# Pairing a minibinder with the strand of a TPM domain

A binder that lies along a β-strand has to satisfy backbone hydrogen bonds while fitting its side chains to the surfaces on either side. On this TPM domain-containing protein from Candidatus Liptonbacteria, those surfaces mixed aromatic and aliphatic patches with charged helix residues. The structures and binding outcomes here came from computation, so they are presumably sensible estimates, but none was measured.

Target sequence: MSPRGIFTEGARREIAQAIGAAERNTSGEIRVMVRARCDADLTGKVYDQAVREFERQGMTKTRDKTGVLILLVWEERKFAIVGDTGIHAKLGDDYWASRAEELKSYFAAGDYVRGLTAVVENVGRELAKHFPRKADDRDELPDAPIVEDNR

Starting binder, 85 residues: MEIEELIKEIIELLEKEKPPNPYEVYVFSMDIDDPDFLTGYSEETDEKAKELAKAMKKEGYSLEEIYKILFKVFKKGRELWEKRQ

Co-folded model of the target and the binder:
Amino acid sequence: MSPRGIFTEGARREIAQAIGAAERNTSGEIRVMVRARCDADLTGKVYDQAVREFERQGMTKTRDKTGVLILLVWEERKFAIVGDTGIHAKLGDDYWASRAEELKSYFAAGDYVRGLTAVVENVGRELAKHFPRKADDRDELPDAPIVEDNR
Amino acid sequence: MEIEELIKEIIELLEKEKPPNPYEVYVFSMDIDDPDFLTGYSEETDEKAKELAKAMKKEGYSLEEIYKILFKVFKKGRELWEKRQ
Repeated sequence: MSPRGIFTEGARREIAQAIGAAERNTSGEIRVMVRARCDADLTGKVYDQAVREFERQGMTKTRDKTGVLILLVWEERKFAIVGDTGIHAKLGDDYWASRAEELKSYFAAGDYVRGLTAVVENVGRELAKHFPRKADDRDELPDAPIVEDNR
Repeated sequence: MEIEELIKEIIELLEKEKPPNPYEVYVFSMDIDDPDFLTGYSEETDEKAKELAKAMKKEGYSLEEIYKILFKVFKKGRELWEKRQ
């Protein structure tokens, strides 16, 4: 089963709407990326792919270091959570452990889209507490999740 | 005990290893029964972290408990490395 079969256009729209809603009240940036495979030179190296995507998407460019990326690499059966230094300093270790366990539980039930939206909603609420959106803020990054079905 | 010894060994490795990124990156298996945990440190350090996760699972720790311990171990190791700089 390919990620496009699970992450239909409707599913991608649902995730994008969750991201937009989560970002409404925060200056933080949340992105979800679902890929079939790593880049050809990074096959089997999901850690390196996550680093590349975090930087490629410009997520290190936020003012308060509040970028969060969730990357799913379907054929590797792995996912990554990447948090910049600003958000990590506020949320601590137990928070990310709980988010990782939550995602795995949804994925085990086959509820991939719901797991992603649930974690996005949770991260968004925590970002809003620590990094509230100011009147002159604007999105610093594209809102929509990226789904790539590459070899 | 094996868990405490593995924790000590991982911290000793981390004290000597420069953190791979200023931001936090963690990789997990999608499979509920696989506690795999990758951090971008050395291959030896990642193998020890995998051994710790497996040992904890064998002792009946929940997945959430395993990840909480792993995150604390890596945080402690990073703090010790930074103090040595």

Binder residues 24 to 30 ran along target residues 77 to 83, with loops at either end, and the binder's third helix lay against the target helix running from Asp93 to Ala108.

## The paired strand and the helix beside it

The first variant was Y26F/G40A/Y67G. Binder Tyr26 paired with the backbone of target Ile81, Gly40 grazed target Tyr47, and Tyr67 lay on target Ala97, Ala100 and Lys104, hydrogen bonding to the lysine. These changes made for a worse predicted binder. Phe26 added packing on target Trp96 and Ala40 on Tyr47, but Gly67 gave up nearly all the tyrosine's contacts, a plausible cost.

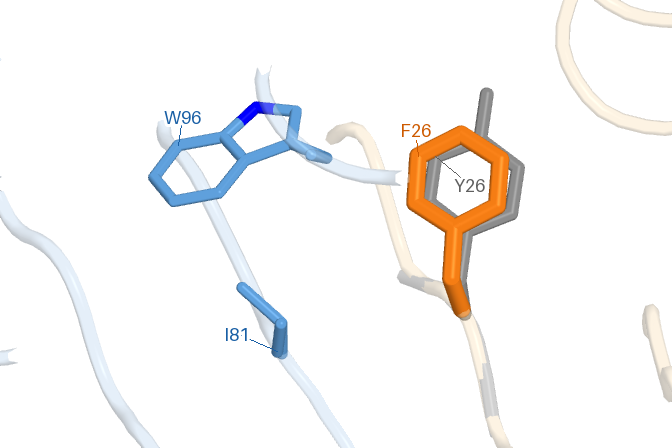
Y26F near target Ile81 and Trp96, with the old side chain gray, the new one orange and target residues blue. Each close-up shows one of several predicted models, with close polar atoms joined by dashes; the text follows the consensus of the predictions, so the two can differ.

F28W changed a residue that paired with target Phe79 and packed on Phe79, Ile81 and Ala100. The prediction pointed to a probably worse binder. Tryptophan kept the same partners, so the contacts did not explain this, though the larger ring may have fitted poorly.

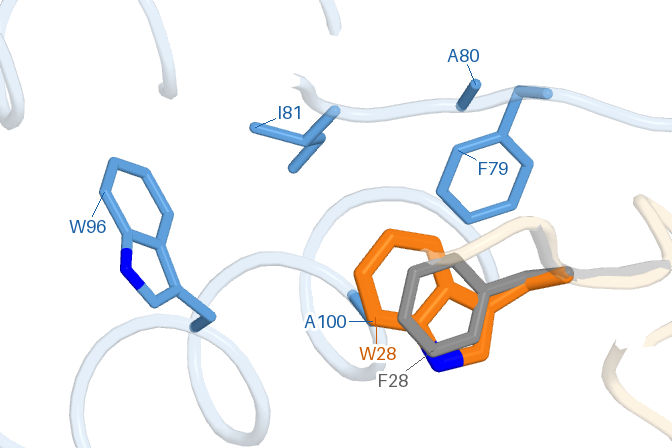
F28W among target Phe79, Ile81, Trp96 and Ala100.

In L38F/G40M/F71Q, binder Leu38 had skimmed target Tyr47 and Lys78, Gly40 had skimmed Tyr47, and Phe71 had covered target Asp93, Trp96 and Ala97. The result was a looser modelled binder than the running best. Phe38 stayed peripheral, Met40 reached target Tyr47, and Gln71 hydrogen bonded to the target backbone at Asp93 and Ala97. Those bonds may have been a poor trade for a ring against the tryptophan.

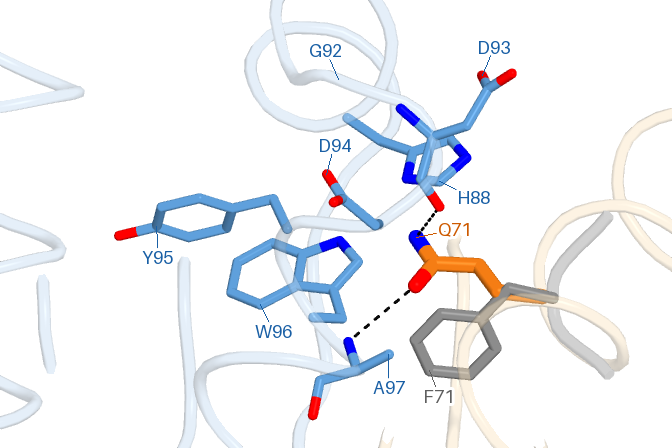
F71Q beside target Asp93, Trp96 and Ala97.

F28M/L38Q/Y67F revisited binder Phe28 on target Phe79, Ile81 and Ala100, the marginal Leu38, and Tyr67 with its bond to target Lys104. The computed interaction kept about the strength of the running best, which stayed in place. Met28 lost target Ile81 and Phe67 had no steady contact, while Gln38 bonded to the backbone of target Gly44, Val46 and Tyr47. Gains and losses may have cancelled.

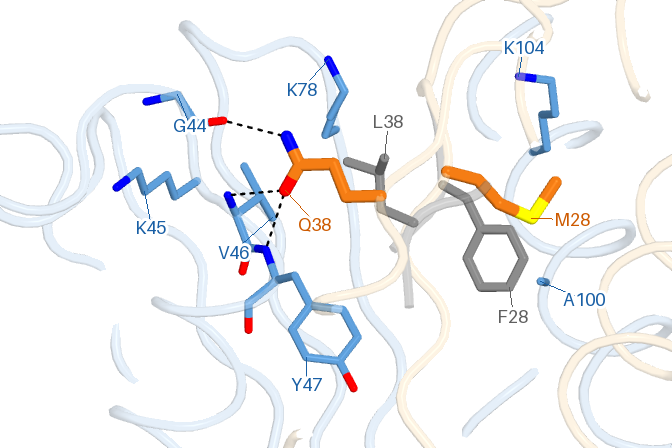
F28M and L38Q with target Gly44, Val46, Tyr47 and Ala100.

Next came V27Y/P35M/K72E. Binder Val27 sat on target Val46, Tyr47 and Lys78, Pro35 brushed target Lys104, and Lys72 formed a salt bridge with target Asp94. Together the substitutions sharply reduced predicted affinity. Tyr27 kept the same neighbors, but Met35 and Glu72 made no steady contact. The broken salt bridge and crowding at 27 were both plausible causes.

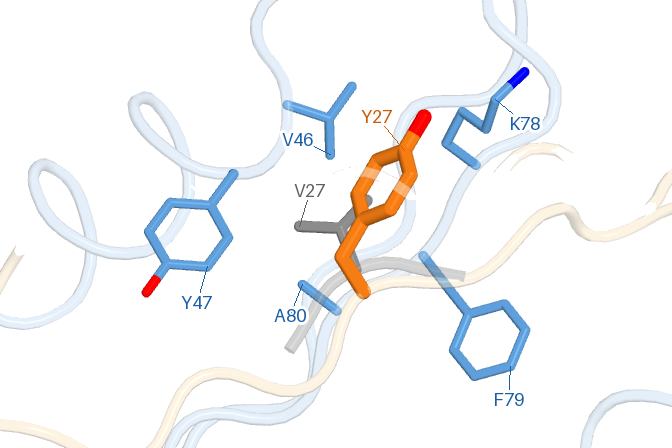
V27Y against target Val46, Tyr47 and Lys78.

F28Y/G40S/K75E altered binder Phe28 on target Phe79, Gly40 near target Tyr47, and Lys75, which bridged to target Asp93. This binder was predicted to underperform the running best. Tyr28 kept the phenylalanine's contacts, Ser40 bonded to target Asp48, and Glu75 put like charge near Asp93. Binder Thr39 also lost its backbone bond to target Tyr47. No single cause stood out.

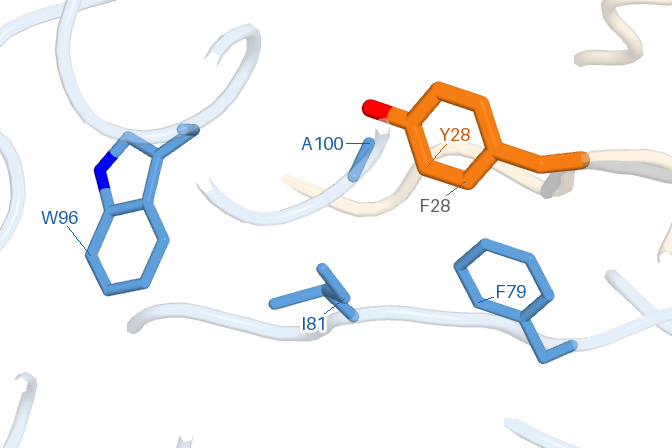
F28Y among target Phe79, Ile81, Trp96 and Ala100.

In E24A/Y26V/K75R, binder Glu24 had paired with target Gly83 and touched His88, Tyr26 had paired with target Ile81, and Lys75 had bridged to target Asp93. The changes made for a better predicted binder, which became the running best. All those contacts persisted, leaving the gain unexplained, although valine's preference for β-strands may have helped.

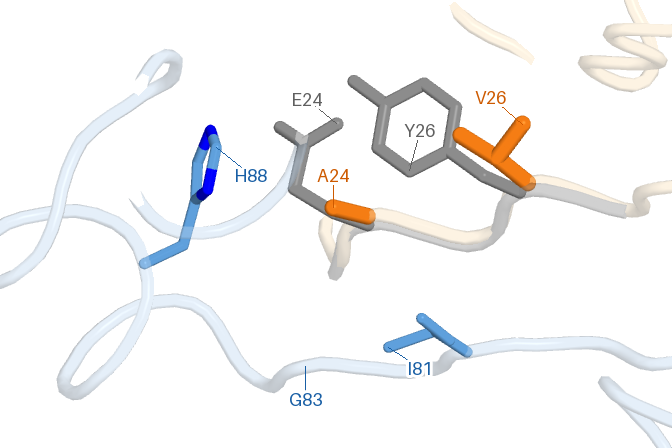
E24A and Y26V along target Ile81, Gly83 and His88.

## Around target Tyr47 and along the strand

N21S changed a binder loop residue that hydrogen bonded to target Tyr47. The modelled verdict was probably a better binder, and it was carried forward. Serine kept the bond and added packing on target Val51, suggesting that a shorter side chain let the loop settle closer.

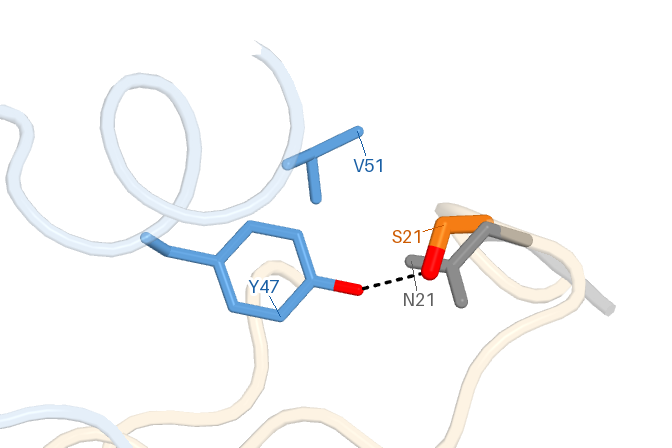
N21S beside target Tyr47 and Val51.

F28I/T39S/R75E replaced binder Phe28 on target Phe79, Ile81 and Ala100, Thr39 at the fringe of target Tyr47, and Arg75, by now bonded to target His88 and Asp93. This was a tighter predicted binder and became the running best. Ile28 packed on target Phe79, Ala100 and Lys104, Ser39 stayed marginal, and Glu75 faced target Asp93 with like charge. A compact, β-branched residue at 28 plausibly outweighed the lost salt bridge, though it was never tested alone.

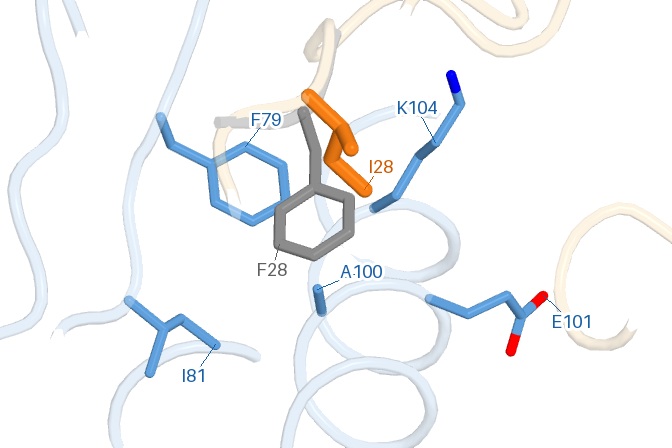
F28I among target Phe79, Ile81, Ala100 and Lys104.

Before V27A/I32V/L38R, binder Val27 touched target Val46, Tyr47, Lys78 and Ala80, Ile32 touched target Ala108, and Leu38 touched target Lys78. The variant's computed interaction lost strength against the running best. Val32 held its contact, but Ala27 reached only target Tyr47 and Arg38 put positive charge beside target Lys78. Lost packing and repulsion probably both mattered.

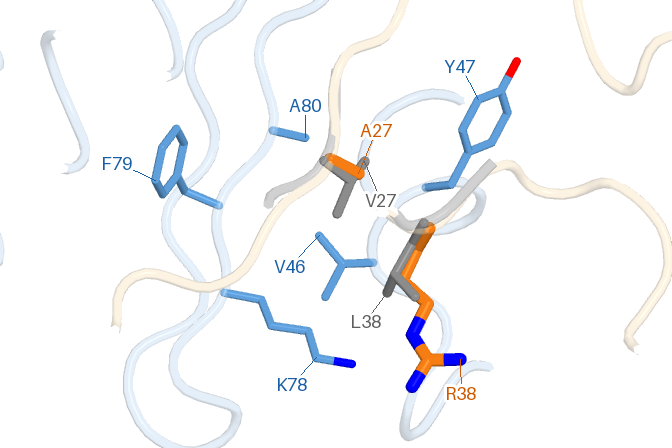
V27A and L38R near target Val46, Tyr47, Lys78 and Ala80.

G40A/K72I/E75R changed binder Gly40 near target Tyr47 and Asp48, Lys72 bridging to target Asp94, and Glu75 beside target Asp93. The substitutions greatly reduced predicted affinity. Ala40 packed on target Tyr47 and Arg75 restored the Asp93 bridge, but Ile72 lost contact. As with K72E, the missing Asp94 bridge was a likely contributor, and the loop may also have preferred glycine at 40.

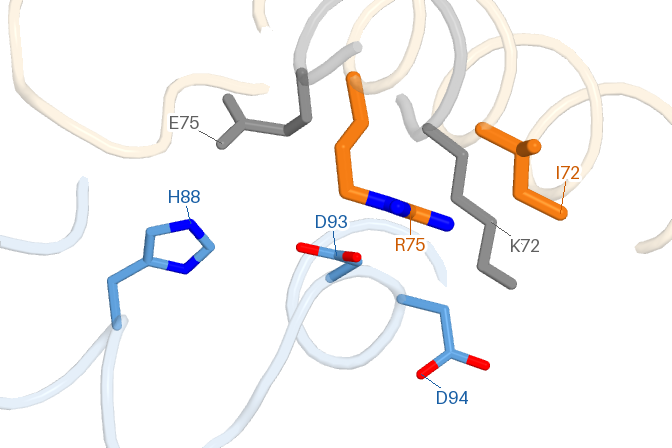
E75R and K72I facing target His88, Asp93 and Asp94.

S21N/V26L/I28F replaced binder Ser21 on target Tyr47 and Val51, Val26 on target Trp96 and Ala100, and Ile28 on target Phe79, Ala100 and Lys104. This binder was expected to fall far short of the running best. Asn21 kept only its hydrogen bond, Leu26 lost target Ala100, and Phe28 lost target Lys104. Larger side chains apparently seated less well, consistent with the earlier N21S result.

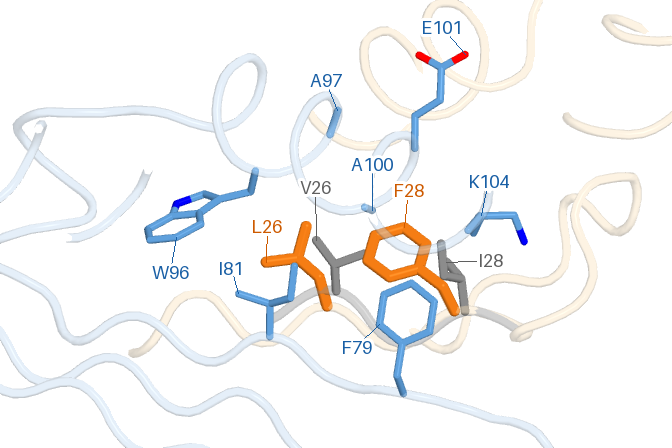
I28F and V26L near target Phe79, Trp96, Ala100 and Lys104.

## The loops at either end of the strand

In S29D/D31N/E75D, binder Ser29 and Asp31 had bonded to target Lys104 through their backbones, Asp31 had also bridged to target Arg77, and Glu75 had faced target Asp93. The changes made for a far worse predicted binder. Asp29 gained a salt bridge with target Lys78, and Asp75 remained near target Asp93. Asn31 kept a hydrogen bond to Arg77 but lost both the charge pairing and the Lys104 bond. That loss, or aspartate's poor fit to a strand at 29, may have been responsible.

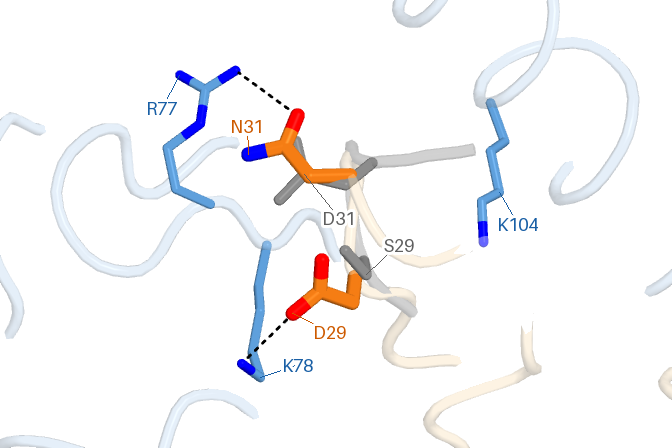
S29D and D31N with target Arg77, Lys78 and Lys104.

Y23F removed a hydroxyl that bonded to target Glu55, from a ring lying on target Val51, Phe54, Thr60, Val82 and Asp84. By the prediction this was probably a neutral change, and it was not kept. Phenylalanine lost only Glu55, suggesting that the hydroxyl added little.

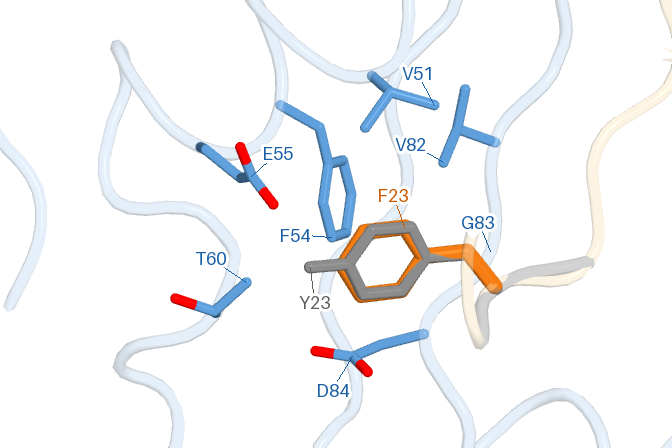
Y23F among target Val51, Phe54, Glu55, Thr60 and Val82.

M30V shortened a residue that paired with target Arg77 and packed on target Leu72, Trp74, Arg77, Lys78, Phe107 and Tyr112. The result was about as tight a modelled binder as the running best, so methionine stayed. Valine kept the pairing but no longer reached Leu72, Trp74 or Tyr112, implying that this deeper reach was dispensable.

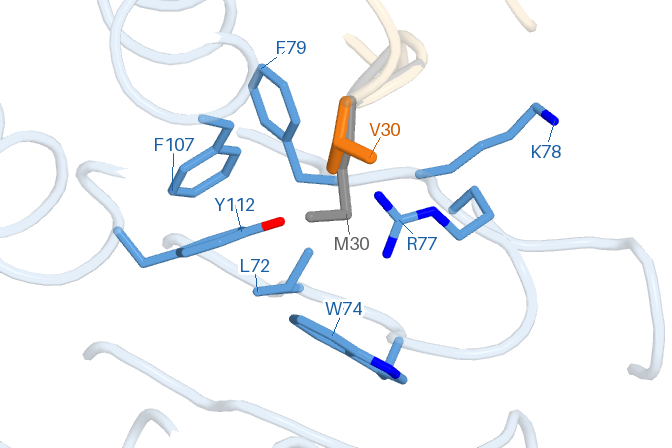
M30V near target Leu72, Trp74, Arg77, Phe107 and Tyr112.

S21Q lengthened the serine that bonded to target Tyr47 and packed on Tyr47 and Val51. The predicted interaction lost a great deal of strength. Glutamine retained the bond and the Val51 contact but no longer packed on Tyr47. Like asparagine, it was probably too large for a close approach.

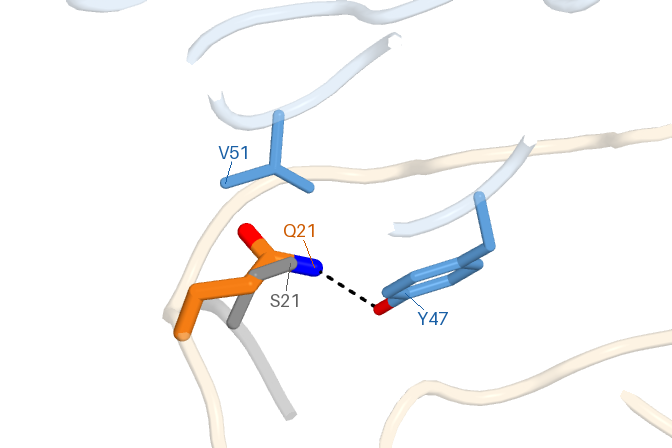
S21Q beside target Tyr47 and Val51.

D34W replaced a loop residue whose backbone bonded to target Lys104. The substitution strongly reduced computed affinity. Tryptophan found no steady partner, and binder Asp31 also lost its backbone bond to Lys104, although binder Ile32 gained one. The loop had probably rearranged around the lysine.

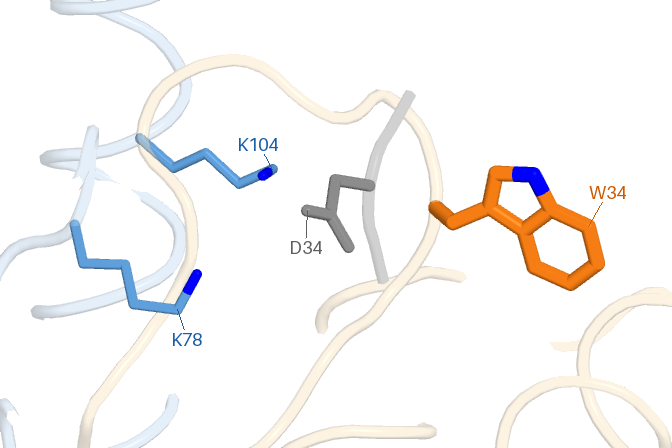
D34W near target Lys78 and Lys104.

## The whole interface

The overall best came from the F28I/T39S/R75E variant. It carried N21S/E24A/Y26V/F28I/T39S/K75E relative to the start and was predicted to bind far better, with a confidently modelled interface.

Final binder: MEIEELIKEIIELLEKEKPPSPYAVVVISMDIDDPDFLSGYSEETDEKAKELAKAMKKEGYSLEEIYKILFKVFEKGRELWEKRQ

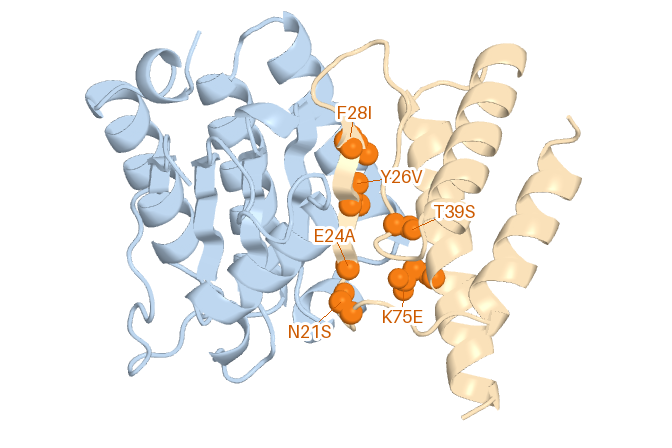
The final complex, with the target pale blue, the binder pale orange and the changed side chains as orange spheres.

The predictions favored a binder strand paired with target Arg77, Phe79, Ile81 and Gly83, carrying compact β-branched side chains: Val26 toward target Trp96 and Ala100, Val27 toward target Val46 and Tyr47, and Ile28 on target Phe79. Single changes gave the clearest evidence, favoring a small hydrogen-bonding residue at binder position 21, accepting either tyrosine or phenylalanine at 23, and tolerating valine at 30. They argued against glutamine at 21 and tryptophan at 28 or 34.

With less certainty, since these changes came in groups, the predictions favored keeping binder Asp31 by target Arg77, Lys72 by target Asp94, Phe71 on target Trp96, and glycine at 40. They discouraged tyrosine or alanine at 27, glycine at 67, and positive charge at 38 beside target Lys78. A salt bridge from binder position 75 to target Asp93 appeared optional.